Designing a nanobody against a Micrococcaceae excisionase family protein

This mostly helical site mixes hydrophobic side chains with polar and charged ones, so a binder has to cover greasy surface without stranding the neighbouring charges away from water or a partner. The target is a putative DNA binding domain of an excisionase family protein from Micrococcaceae.

Target sequence: MDGSKAIDPKEAETVDNYTKPQQRWQNEAMPRFLTLADVAEQLQINSPQAYALVRSGELKAIQVGGRGQWRIEEKMLEQYIEDRYAEASRMIQEAKSKTSQP

Starting nanobody: QVQLVETGGGLVQAGGSLRLSCATSGFTYIILVEGWYRQAPGKERELVASIDSKGVINYADSVKGRFTISRDNAKNTISLEMNSLKPDDTAVYYCNIITAPPPLQQNWGQGTQVTVSS

All structures and binding changes here are computed from predicted interfaces, not measured. Residues are numbered sequentially along each chain rather than by an antibody scheme. Every swap is in the binder, and each trial is built on and compared with the best design so far.

Trial 1. Asp52→Glu, in CDR2, seems to help predicted binding. The starting nanobody cannot be placed reliably on the target, whereas this variant settles with Glu52 against target Ser89. The extra methylene may supply the reach, though there is no earlier interface to compare. The swap is kept.

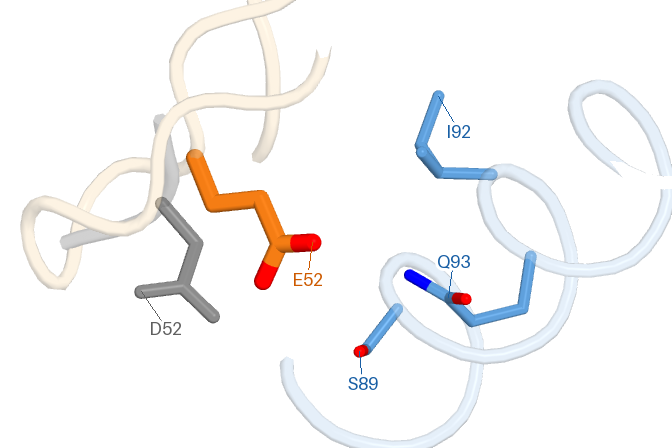
Asp52→Glu near target Ser89, Ile92 and Gln93, with the old side chain gray, the new one orange and target residues blue. These views use one predicted model apiece and draw its polar contacts as dashes; the text follows the consensus of the predictions, so the two can differ.

Trial 2. Glu52→Tyr + Ser53→Tyr, placed in the best design so far, shifts modelled binding unfavorably. The old residues meet target Ser89 and graze target Tyr85, respectively, but the variant has no dependable binding geometry. Two adjacent rings may be too bulky here, and both are dropped.

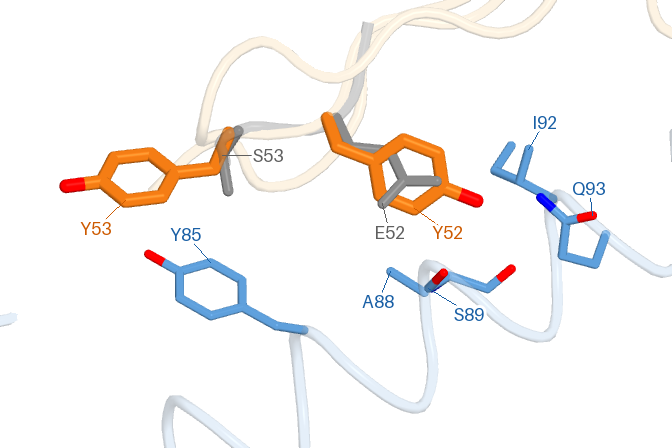
Glu52→Tyr + Ser53→Tyr laid onto the earlier design's pose, beside target Tyr85, Ser89 and Ile92.

Trial 3. Carrying Pro102→Phe in CDR3, the binder is expected to attach about as firmly as before. Proline brushes target Glu58 and Tyr80, and phenylalanine only brushes target Ala52 and Tyr80. Binder Tyr29 picks up target Ile45 without evident net benefit, so proline stays.

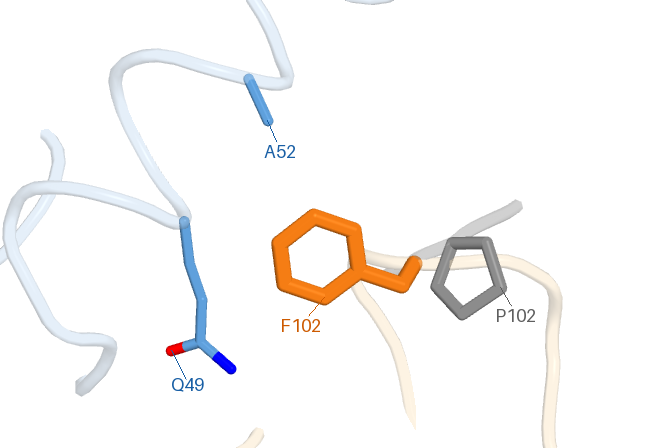
Pro102→Phe with target Gln49 and Ala52.

Trial 4. For the CDR3 variant Ala100→Leu + Pro101→Ile, predicted affinity improves greatly. Position 100 still rests on target Arg84, while 101 trades target Ile45 and Leu53 for a glancing contact with Gln49. In CDR1, Tyr29 gains target Ile45 and binder Ile30 gains target Gln44. Leucine may bury more surface, or losing proline may let the loops resettle. The effects cannot be separated, and both swaps go forward.

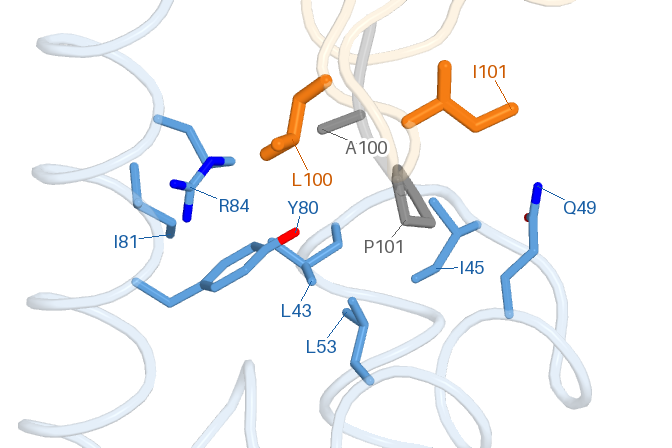
Ala100→Leu + Pro101→Ile among target Ile45, Gln49, Leu53, Tyr80 and Arg84.

Trial 5. Computed affinity following Val33→Ile, in CDR1, turns out lower. Either residue lies against target Ala88 and Ile92. Binder Ser53 gains a hydrogen bond to target Tyr85, but binder Glu52 and Asn58 lose contacts with target Ser89, Ile92 and Gln93. The added methyl perhaps nudges CDR2 out of place. Valine stays.

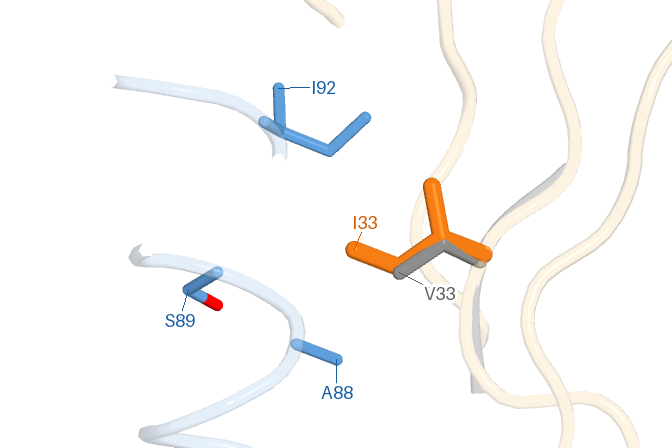
Val33→Ile beside target Ala88, Ser89 and Ile92.

Trial 6. Ser53→Tyr appears to hurt binding in the model. Serine only skims target Tyr85, while tyrosine packs against it. That looks attractive, so the contacts do not explain the loss. Serine is retained.

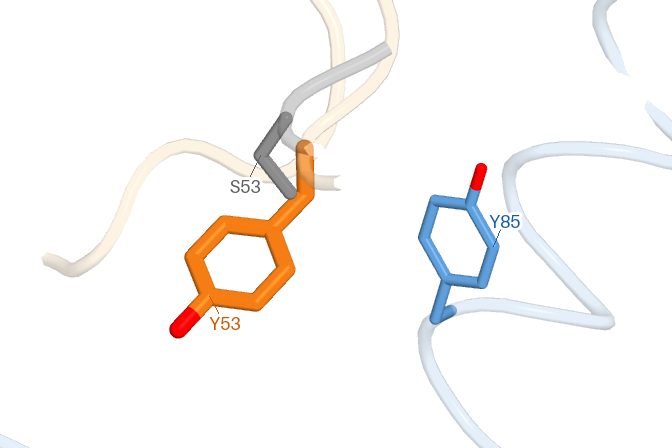
Ser53→Tyr next to target Tyr85.

Trial 7. Putting Glu52→Gln into the best design so far weakens predicted binding. Glutamine still touches target Ser89 but lacks the hydrogen bond glutamate makes to it, plausibly because an amide is a weaker acceptor than a carboxylate. Binder Asn58 also loses its hydrogen bond to target Gln93. Glutamate stays.

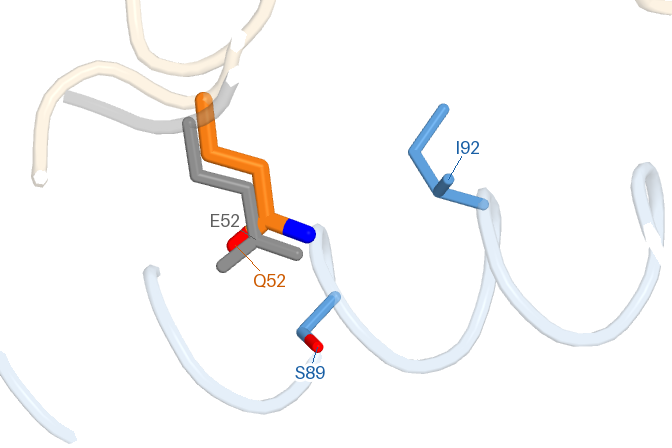
Glu52→Gln with target Ser89 and Ile92.

Trial 8. With Ile101→Ala, the binder is predicted to attach more firmly. Isoleucine hardly reaches target Gln49, alanine has no persistent partner, and binder Leu104 loses target Met91. These contacts do not account for the gain, although shedding poorly used bulk might ease the loop's fit. Alanine is adopted.

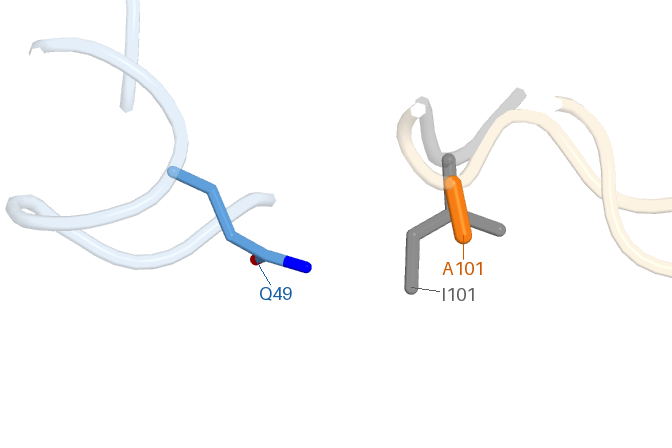
Ile101→Ala near target Gln49.

Trial 9. For Tyr29→His + Pro102→Phe, modelled affinity declines sharply. Tyrosine lies against target Ile45 and Gln49 and hydrogen bonds to the latter, whereas the shorter histidine only bonds to the backbone of target Gln44. Phenylalanine keeps proline's contact with target Leu53 and adds Glu58. The lost tyrosine packing is a plausible cost, but either swap could be responsible. Neither is kept.

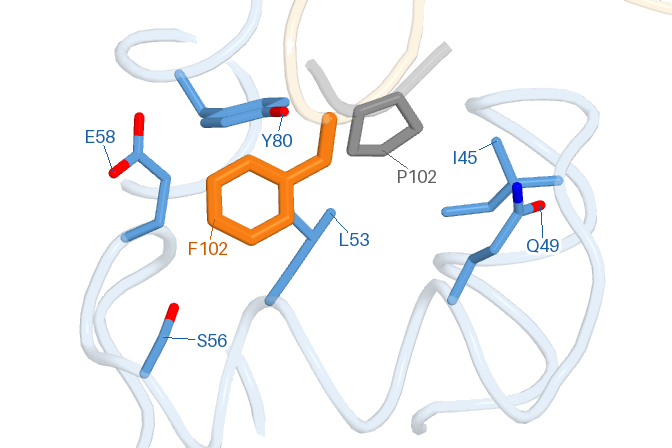
Pro102→Phe among target Ile45, Gln49, Leu53 and Glu58.

Trial 10. Predicted affinity after Pro103→Arg + Leu104→Lys comes out higher. Proline has no regular partner, while arginine forms salt bridges with target Glu58 and Glu87, which probably offset its closeness to the positive target Arg84. Lysine gives up leucine's packing on target Arg84, Glu87 and Ala88. Binder Thr99 and Leu100 gain backbone hydrogen bonds to target Arg84 and Tyr80, respectively. Both CDR3 swaps are carried forward.

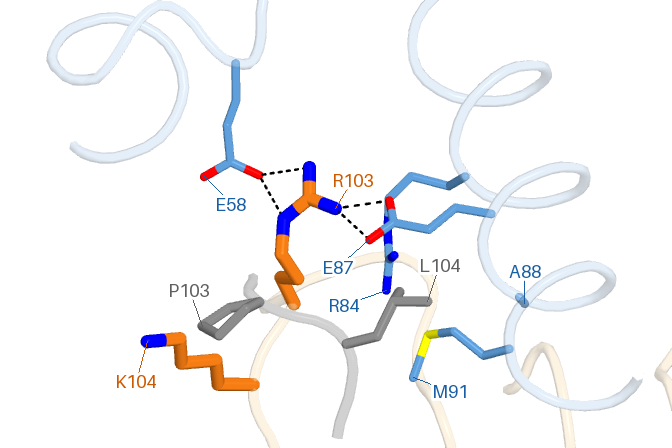
Pro103→Arg + Leu104→Lys with target Glu58, Arg84, Glu87 and Ala88.

Trial 11. Ser53→Ala + Pro102→Phe seems to hurt computed binding badly. Alanine sits more fully against target Tyr85 than serine does, but phenylalanine merely grazes target Gln49. Binder Tyr29 loses its packing on target Ile45 and its hydrogen bond to Gln49, and binder Leu100 loses its backbone bond to target Tyr80. The disturbance apparently spans CDR1 and CDR3, and the pair is dropped.

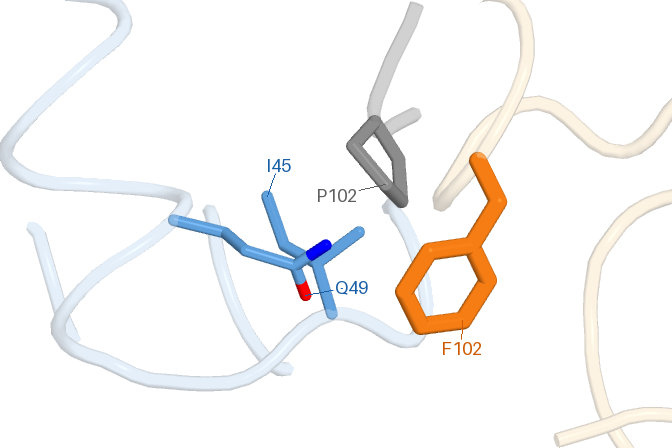
Pro102→Phe beside target Ile45 and Gln49.

Trial 12. Ile30→Leu + Ser53→Gly shifts predicted binding strongly for the worse. Isoleucine covers target Leu43 and Gln44, whereas leucine meets target Tyr85, which position 53 still only skims. Binder Leu100 and Ala101 lose target Ile81 and Ile45, respectively. Altered branching, a looser CDR2 or both may be at fault, and neither swap is kept.

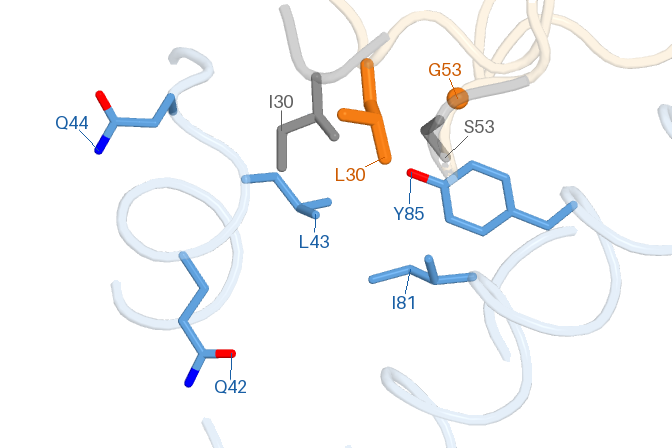
Ile30→Leu + Ser53→Gly with target Leu43, Gln44, Ile81 and Tyr85.

Trial 13. Carrying Arg103→Pro, the binder is expected to hold far less firmly. The salt bridges to target Glu58 and Glu87 vanish, and proline makes no lasting contact. Because binder Lys104 remains, this reversal isolates the arginine and supports charge pairing as its contribution. Arginine stays.

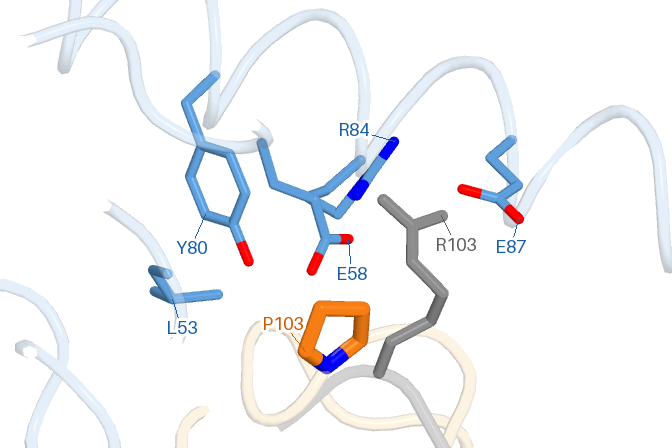
Arg103→Pro near target Glu58, Arg84 and Glu87.

Trial 14. For the Ala101→Gly + Gln105→Glu variant, computed affinity falls. Alanine, which now rests on target Ile45, gives way to a glycine with a backbone hydrogen bond to target Arg84. Neither residue at 105 engages the target steadily. Binder Ile30 and Leu100 lose target Gln44 and Leu43, suggesting that the loops shift. Both swaps are set aside.

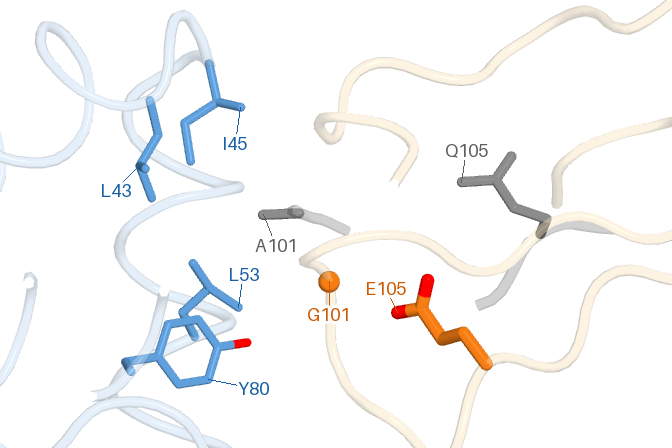
Ala101→Gly + Gln105→Glu with target Leu43, Ile45, Leu53 and Tyr80.

Trial 15. Modelled affinity following Ala101→Gly alone is much lower. Glycine exchanges packing on target Ile45 for a backbone bond to target Tyr80, while binder Thr99 and Leu100 lose theirs to target Arg84 and Tyr80. Alanine probably restrains the loop better than glycine without isoleucine's bulk, and it stays.

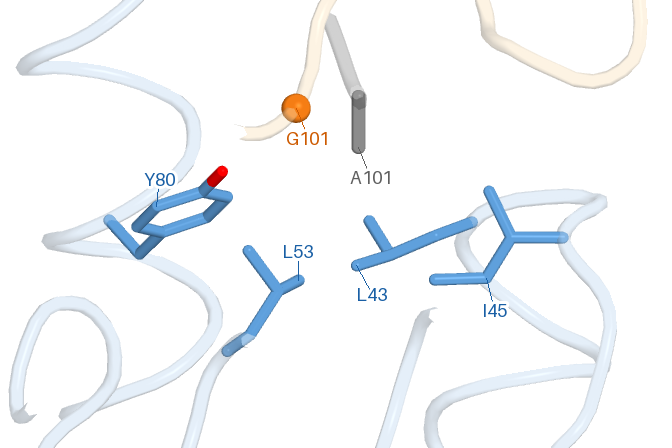
Ala101→Gly among target Leu43, Ile45, Leu53 and Tyr80.

Trial 16. Pro102→Phe by itself appears to damage predicted binding severely. Proline lightly touches target Ile45, Gln49 and Arg84, and phenylalanine makes a backbone bond to the last. However, binder Tyr29 and Leu100 suffer the same losses as in trial 11. The swap is roughly neutral in trial 3, so the remodelled CDR3 may have come to depend on proline's rigidity. Proline is retained.

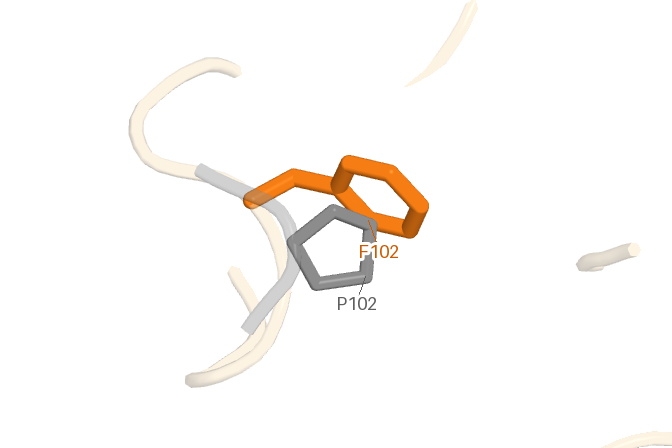
Pro102→Phe with the old binder laid onto the new pose and no target residue close enough to draw.

Trial 17. Leu32→Val + Arg103→Gln, placed in the best design so far, lowers predicted binding steeply. Leucine in CDR1 spans target Arg84, Tyr85 and Ala88, but the shorter valine reaches only Tyr85. Neutral glutamine forfeits the salt bridges, and binder Leu100 loses its backbone bonds to target Tyr80 and Arg84. This agrees with trial 13, though valine's share is unknown. Neither swap is kept.

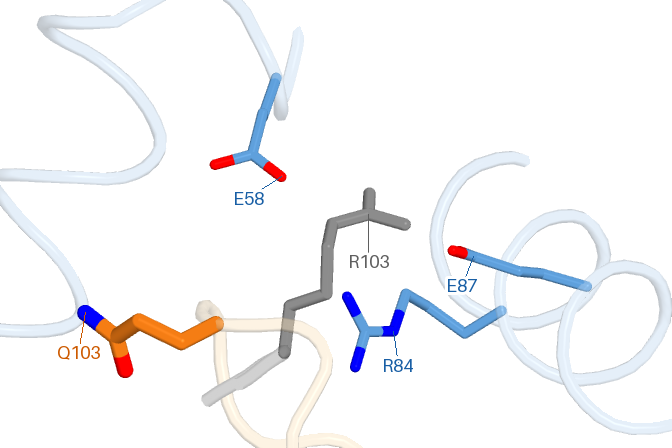
Arg103→Gln beside target Glu58, Arg84 and Glu87.

The best design overall comes from trial 10 and differs from the start by Asp52→Glu + Ala100→Leu + Pro101→Ala + Pro103→Arg + Leu104→Lys. It is predicted to bind far better than the start, through a confidently modelled interface.

Final nanobody: QVQLVETGGGLVQAGGSLRLSCATSGFTYIILVEGWYRQAPGKERELVASIESKGVINYADSVKGRFTISRDNAKNTISLEMNSLKPDDTAVYYCNIITLAPRKQQNWGQGTQVTVSS

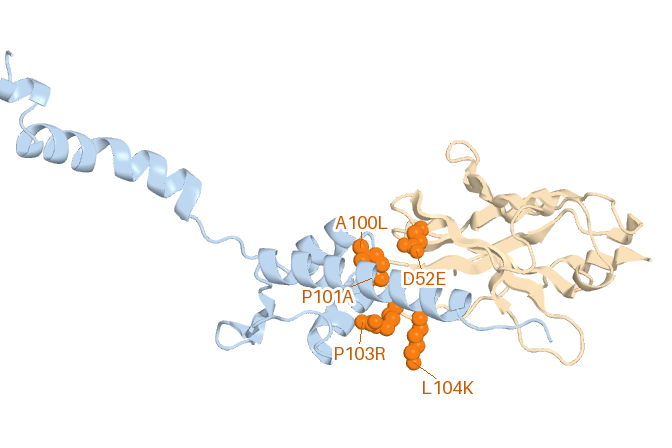
The final complex, with the target pale blue, the binder pale orange and side chains that differ from the start as orange spheres.

Against this target, the predictions favor broad hydrophobic coverage supported by well-placed polar groups. In CDR3, that means leucine at 100 against target Leu43, Tyr80, Ile81 and Arg84, with backbone hydrogen bonds alongside, and a long positive side chain at 103 to bridge target Glu58 and Glu87. Between them, the model prefers a small alanine at 101 and a rigid proline at 102. In CDR2 it favors glutamate at 52, facing target Ser89, and in CDR1 a compact valine at 33 against target Ile92. Binder Tyr29, Ile30 and Leu32 extend the packing, though each is changed only alongside another swap.

The predictions argue against extra bulk at binder positions 33 and 53, glycine at 101, phenylalanine at 102 in the final loop, and loss of charge at 52 or 103. They often penalize a swap that gains a local contact while disturbing Tyr29 or the CDR3 backbone bonds of the binder.